# Designing a minibinder for a Sphingobacterium GIY-YIG protein

How can a small protein grip a surface that mixes oily side chains, polar groups and exposed backbone? Covering nonpolar atoms releases water, but every polar group buried with them needs a new partner. This site, built from strands and flanking helices, poses that problem. It belongs to a predicted GIY-YIG superfamily endonuclease from Sphingobacterium, and the sequence may represent just one domain.

Target: MNKYYTYIATDANRRYLQAGLTTNLNGTQQEISQGNPALFPFAVLNRMVLVEAFDNMQAAEKRLSELNGMCRLVKERLIRKQNPNWLSLNPTLPRTAGHKKTVVYA

Starting binder, 70 residues: MFKYRIFVSLSKEEFKKLKKRFPKYKIKLAGASKNEYSVWVYLSSSKEARKFFKEFERIFKKFGHMQIIN

A model of the two together, with the target as the first chain:
């Protein structure tokens, strides 16, 4: 019963769109909601705006490659088709979210 | 040349175990908080990335998330 997910994460101002692949959707959503600066040193990508599910790793990886190769306009169209209001698909963190800060190394 | 990287969140002891278990991979400590290391593992092919992703989850009972390096 293995599930693989591709996702697109963005910042509050929709300036960056970053694709990724995970086997644990809820855990990745929590990590993204915290806004870990070690992931993206120039922006807080704390909103997951697209999720697609796959039954095998190779299919998910192929999709990850497609998403990563899409220009911004194509990614935006894909997001709007499934999520026209660009809602955050990750849940709001508990009140302790963001209390601890990760020190980023260069 | 590396085309993939996998983000994992580990304790200090798990980070030591990761480096010992996978000595051939390029592993970078990207950040640290009180009890958590943010770590990137770099991989050069899709086959290598899938292999590491699967082995990591089996050995550490933790997930990672994969990105393609542009």
């Amino acid at each position: 019963m293995n599930k693989y997910y591709t996702y697109i994460a963005t910042d509050a101002n929709r300036r960056y769109l970053q694709a990724g692949l995970t086997t644990n959707l809820n855990g990745t959503q929590q990590e993204i909601s915290q806004g870990n600066p070690a992931l993206f040193p120039f922006a807080v990508l704390n909103r997951m705006v697209l999720v697609e599910a796959f039954d095998n790793m190779q299919a998910a990886e192929k999709r990850l490659s497609e998403l990563n190769g899409m220009c911004r306009l194509v990614k935006e169209r894909l997001i709007r088709k499934q999520n026209p209001n660009w809602l955050s698909l990750n849940p709001t963190l508990p009140r302790t979210a963001g209390h601890k800060k990760t020190v980023v190394y260069a | 040349m590396f085309k993939y990287r996998i983000f994992v969140s580990l304790s200090k002891e798990e980070f030591k175990k990761l480096k010992k278990r996978f000595p051939k991979y390029k592993i970078k400590l990207a950040g640290a908080s009180k009890n958590e290391y943010s770590v990137w593992v770099y991989l050069s092919s899709s086959k290598e990335a899938r292999k590491f992703f699967k082995e990591f989850e089996r050995i550490f009972k933790k997930f990672g998330h994969m990105q393609i390096i542009n």

All structures and outcomes here come from a predictive model, and none has been tested experimentally. Each round edits the current lead, initially the starting binder, and is compared with it.

## Round 1

What does A30G do in the binder's second strand?

Result: The design is less likely to bind, by the model. A30 forms a backbone hydrogen bond with target Y105, whereas glycine only grazes target A38. Its flexibility may loosen the strand. The edit is dropped.

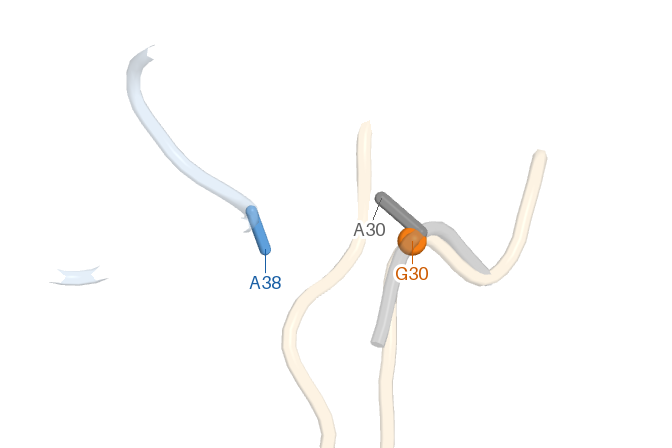
A30G beside target A38, with the old side chain gray, the new one orange and target residues blue. Only one of the repeated predictions is pictured each time, with dashes for its possible hydrogen bonds; a bond that most other predictions lack is treated as absent in the text.

## Round 2

How does G64K fare, in the loop before the binder's fourth strand?

Result: Predicted binding becomes far less likely. Glycine skims target L21 and T22. Lysine adds hydrogen bonds to target T22 and T23, but binder E57 loses target T23 and binder F63 loses target T28. This tight spot probably suits glycine, which stays.

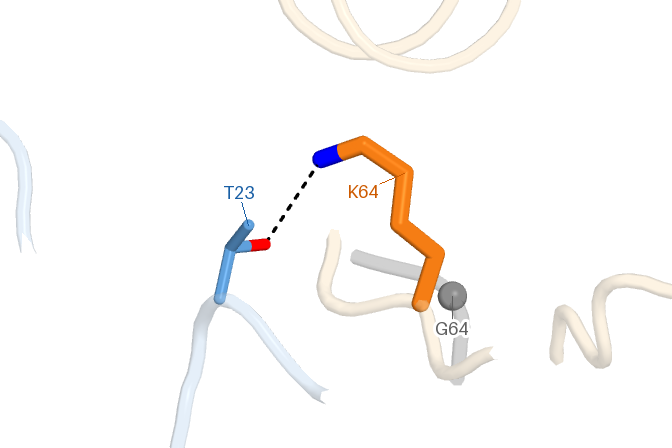
G64K with target T23.

## Round 3

What follows from H65E, in the binder's fourth strand?

Result: The model finds binding much less likely. Histidine hydrogen-bonds to target Y7 and rests against target T28; with glutamate, the binder cannot be placed reliably. A sheltered negative charge near target E31 is a plausible cause. The lead is unchanged.

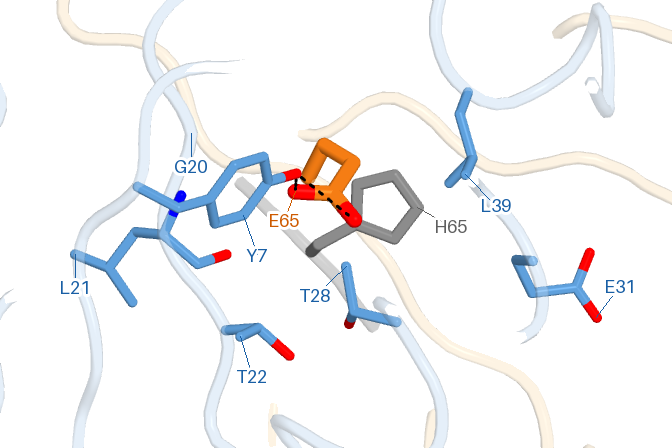
H65E among target Y7, T28, E31 and L39.

## Round 4

What happens with Y4N, in the binder's first strand?

Result: The predicted chance of binding holds steady. Tyrosine lies against target E61 and hydrogen-bonds to it, while asparagine makes no lasting contact. That link appears dispensable, perhaps because binder R50 also pairs with target E61. The lead keeps tyrosine.

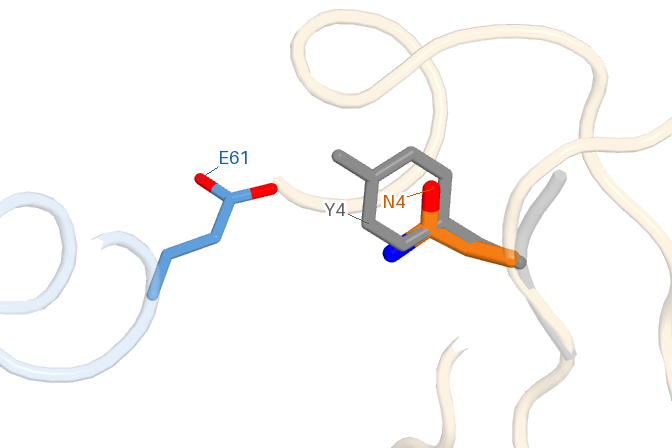
Y4N with target E61.

## Round 5

How does the charge reversal K28E play out in the binder's second strand?

Result: By the model, this version is less likely to bind. Lysine only brushes target A106, and glutamate has no consistent partner. Such sparse contacts do not explain the decline. Lysine stays.

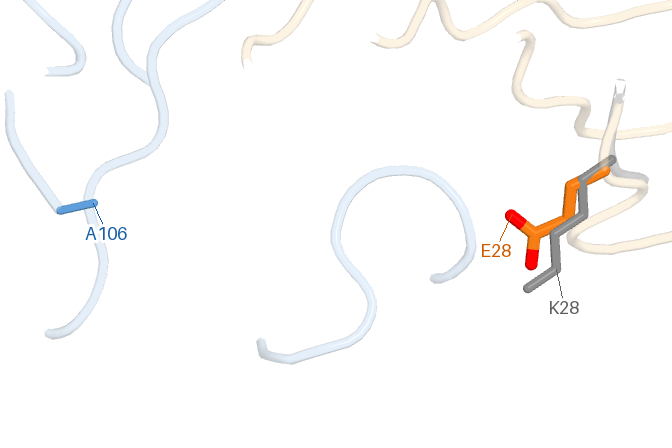
K28E near target A106.

## Round 6

What is the effect of M66V, in the binder's fourth strand?

Result: The modelled likelihood of binding falls sharply. Valine keeps methionine's backbone hydrogen bond with target L21 and its packing on target L21 and L64. However, binder F53, E57 and Q67 lose packing on target L21, T23 and Q18, respectively. The short, branched side chain may unsettle the surrounding fit, and it is discarded.

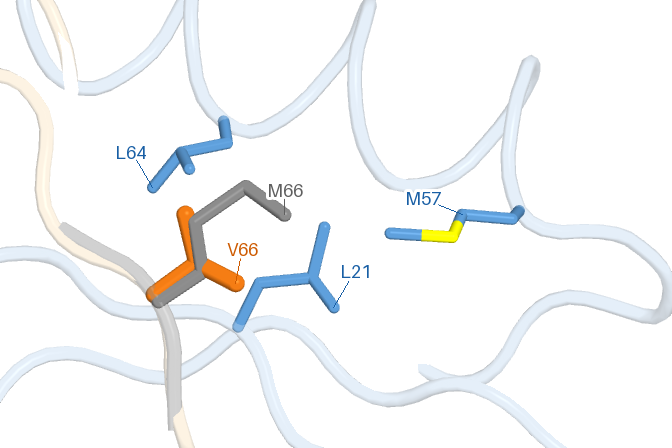
M66V among target L21, M57 and L64.

## Round 7

And M66G, at the same position?

Result: This design is far less likely to bind, the model says. Methionine's contacts with target L21 and L64 give way to an uncertain placement of the binder. Together with valine, this suggests that the position needs a long nonpolar side chain. Methionine remains.

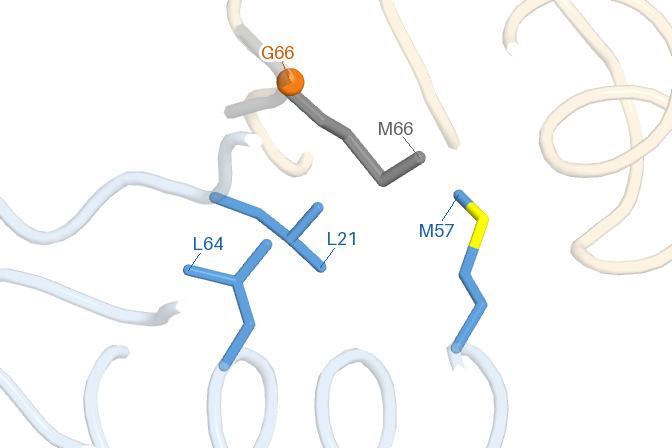
M66G with target L21, M57 and L64.

## Round 8

What does E57D do in the binder's second helix?

Result: Binding becomes less likely in the model. Glutamate touches and hydrogen-bonds to target T23. Aspartate has the same charge but holds no steady contact, presumably because it is one carbon too short. Glutamate is retained.

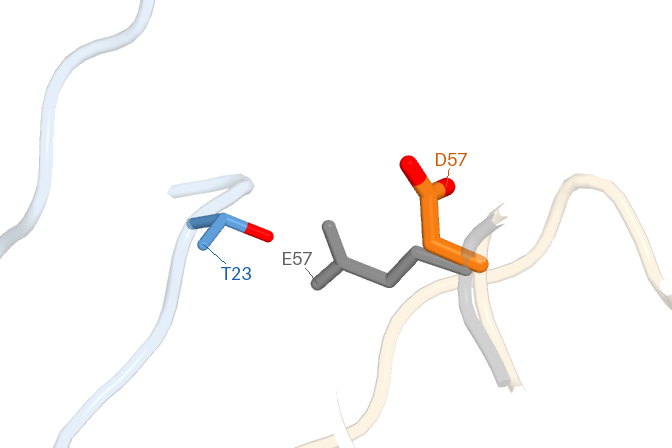
E57D with target T23.

## Round 9

How does F63E fare, in the loop after that helix?

Result: The model rates it much less likely to bind. Phenylalanine covers target N24, G27 and T28. Glutamate shifts to target T23 and N24, hydrogen-bonding to the latter. That bond probably cannot replace a flat ring lying over the small glycine of the target helix. The edit is set aside.

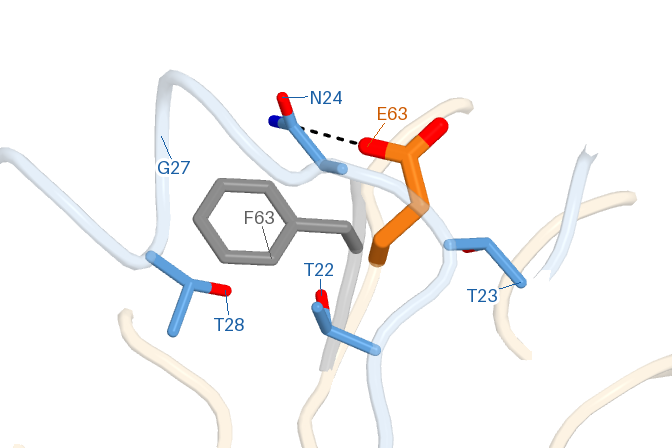
F63E beside target T23, N24, G27 and T28.

## Round 10

What comes of H65N, in the binder's fourth strand?

Result: The computed chance of binding drops. Asparagine keeps the hydrogen bond to target Y7, adds one to target T28 and packs against target Y7 and L39. Binder Q67 swaps target Q18 for the backbone of target L39. The extra bonds may not repay the cost of pulling an amide out of water. The lead stands.

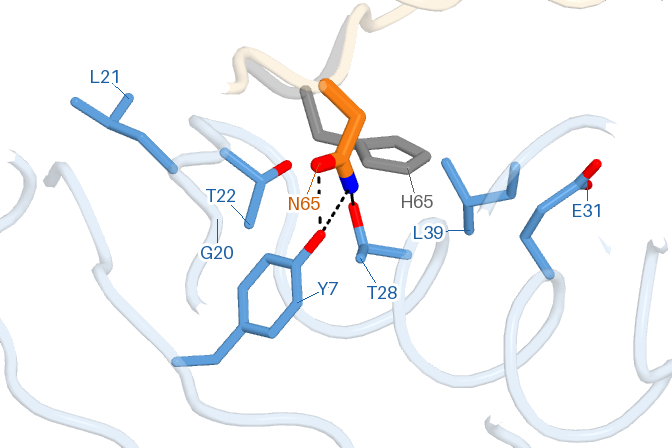
H65N among target Y7, T28 and L39.

## Round 11

What does S38H do in the binder's third strand?

Result: The design is about as likely to bind, by the model. Serine's hydrogen bond to target N36 is exchanged for histidine packing against target A38. The trade seems even, and the lead keeps serine.

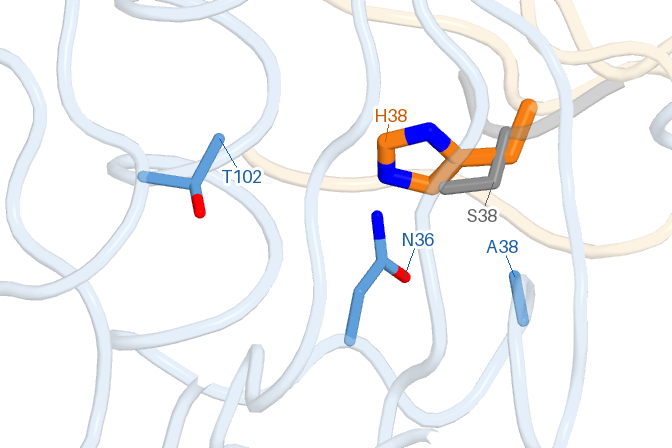
S38H near target N36 and A38.

## Round 12

How does S46K fare in the binder's second helix?

Result: The prediction hardly moves. Serine grazes target E61, while lysine leans on it without forming a salt bridge, and binder Y4 loses its hydrogen bond there. Gain and loss may cancel. The edit is not adopted.

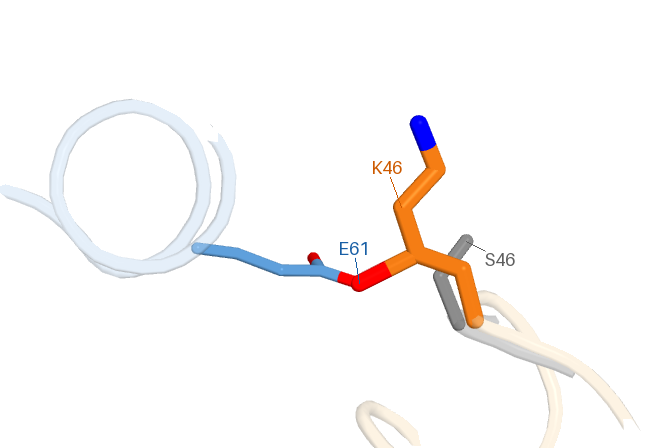
S46K with target E61.

## Round 13

What happens with H65W, in the binder's fourth strand?

Result: By the model, binding is far less likely. Tryptophan touches target Y7, T22, E31 and L39, but gives up histidine's hydrogen bond to target Y7 and contact with target T28. The double ring is probably too bulky to seat well, so it is dropped.

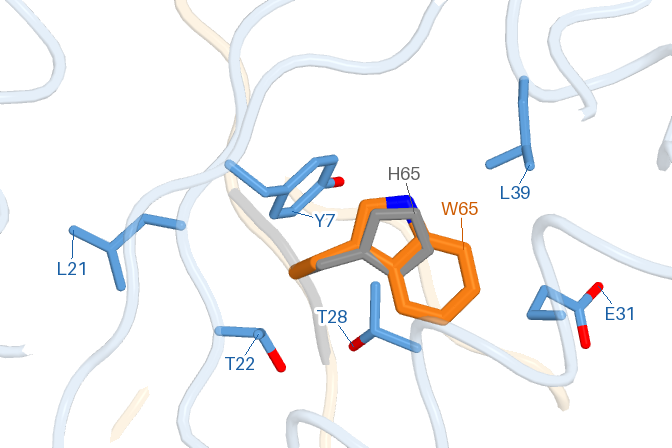
H65W among target Y7, T22, E31 and L39.

## Round 14

What does K16E do in the binder's first helix?

Result: The modelled likelihood of binding is essentially unchanged. Neither residue makes steady contact with the target, which likely explains why reversing this charge matters little. The lead stays as it is.

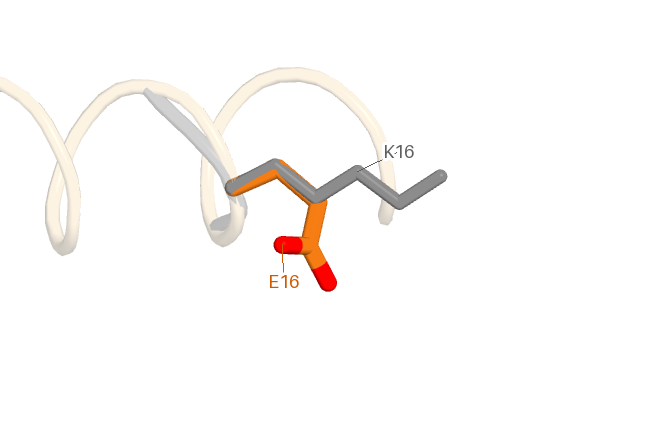
K16E, with no target residue close enough to draw.

## Round 15

What follows from Q67M, in the binder's fourth strand?

Result: The design is more likely to bind, by the model. Glutamine rests on target Q18; methionine keeps that contact and also reaches target F40. A flexible nonpolar chain plausibly suits the aromatic ring better than an amide does. This becomes the current lead.

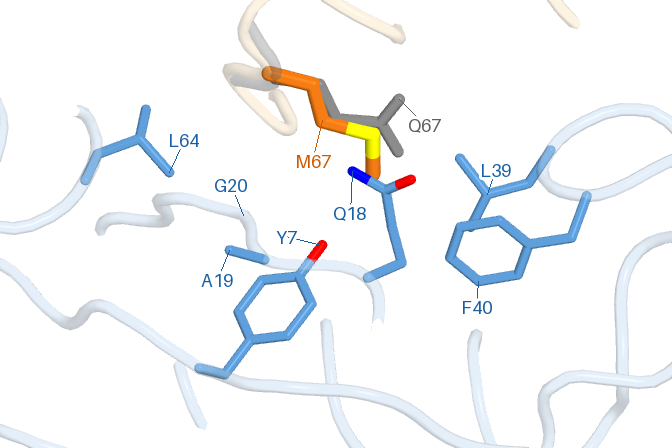
Q67M with target Q18, L39 and F40.

## Round 16

How does F7L fare in the binder's first strand?

Result: The model judges binding less likely. Both side chains pack against target A38 and L39, so the contacts leave the difference unexplained, though leucine may fill the space less fully. Phenylalanine stays.

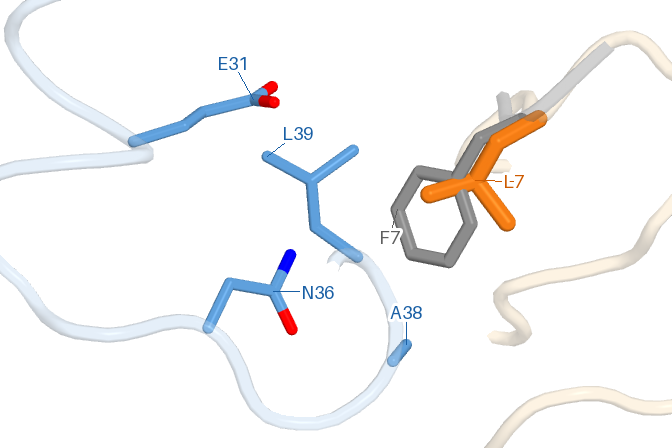
F7L beside target A38 and L39.

## Round 17

What is the effect of A30S, in the binder's second strand?

Result: Predicted binding is neither more nor less likely. Serine hydrogen-bonds to the backbone of target A38, while the strand's links to target V103 and Y105 disappear. Pairing with the target's tail thus looks optional, and its loss alone is unlikely to explain round 1. Alanine remains.

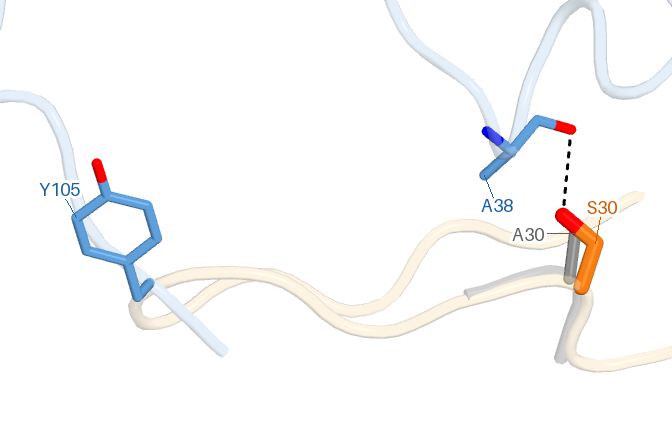
A30S with target A38 and Y105.

## Round 18

What does H65I do in the binder's fourth strand?

Result: Binding is more likely, according to the model. In the current lead, histidine hydrogen-bonds to target Y7 and E31 and touches target T28. Isoleucine simply packs against target Y7 and T28. Binder W40 gains a hydrogen bond to the backbone of target A38, while binder L29 and A30 release target Y105. Given glutamate, asparagine and tryptophan's results, this pocket seems to prefer a medium-sized nonpolar group. The edit joins Q67M in the current lead.

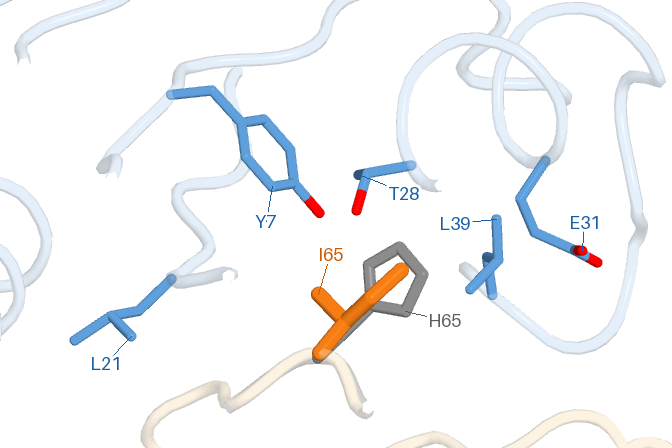
H65I among target Y7, T28 and E31.

## Round 19

How does S9R fare in the binder's first strand?

Result: The model sees about the same chance of binding. Serine scarcely reaches target E31, whereas arginine forms a salt bridge with it. Binder E36 no longer sits close to that like charge, and contacts with target Y105 return. Water may compete enough to blunt the new ion pair. The edit is not kept.

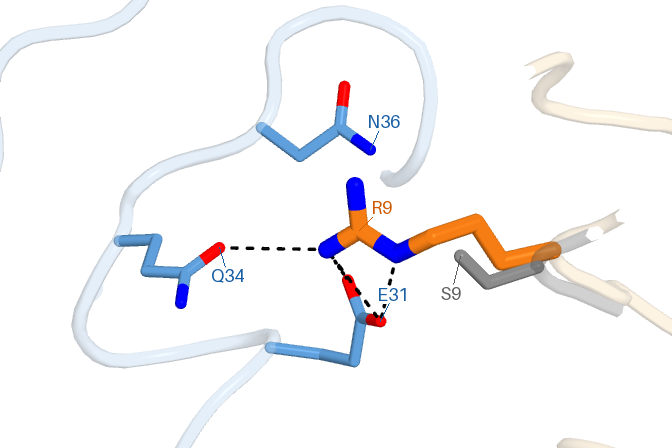
S9R near target E31, Q34 and N36.

## The best design

The best design carries H65I/Q67M. By the model, it is far more likely to bind than the starting binder, and its interface is predicted with confidence.

Final binder: MFKYRIFVSLSKEEFKKLKKRFPKYKIKLAGASKNEYSVWVYLSSSKEARKFFKEFERIFKKFGIMMIIN

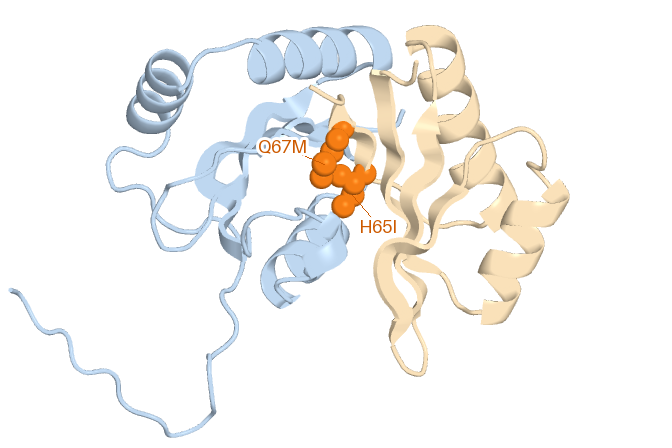
The final complex, with the target pale blue, the binder pale orange and the changed side chains as orange spheres.

## What this target wants

The predictions favor a binder whose fourth strand pairs with the backbone of target L21 and presents nonpolar side chains. Binder position 65 does best with isoleucine against target Y7 and T28, position 66 with methionine against target M57 and L64, and position 67 with methionine by target Q18. Binder F53 and I68 extend this packing, though neither is tested here.

Around that core, the model prefers aromatic rings at binder F63, over target G27, and binder F7, against target L39. It also favors glycine at binder position 64 and a glutamate at position 57 long enough to reach target T23.

By these predictions, the things to avoid are glutamate at binder positions 28, 63 or 65, asparagine or tryptophan at 65, lysine at 64, a shorter side chain at 66 and glycine at 30. Extra hydrogen bonds and salt bridges do not reliably help: both predicted gains come from replacing a polar side chain with a nonpolar one that fits.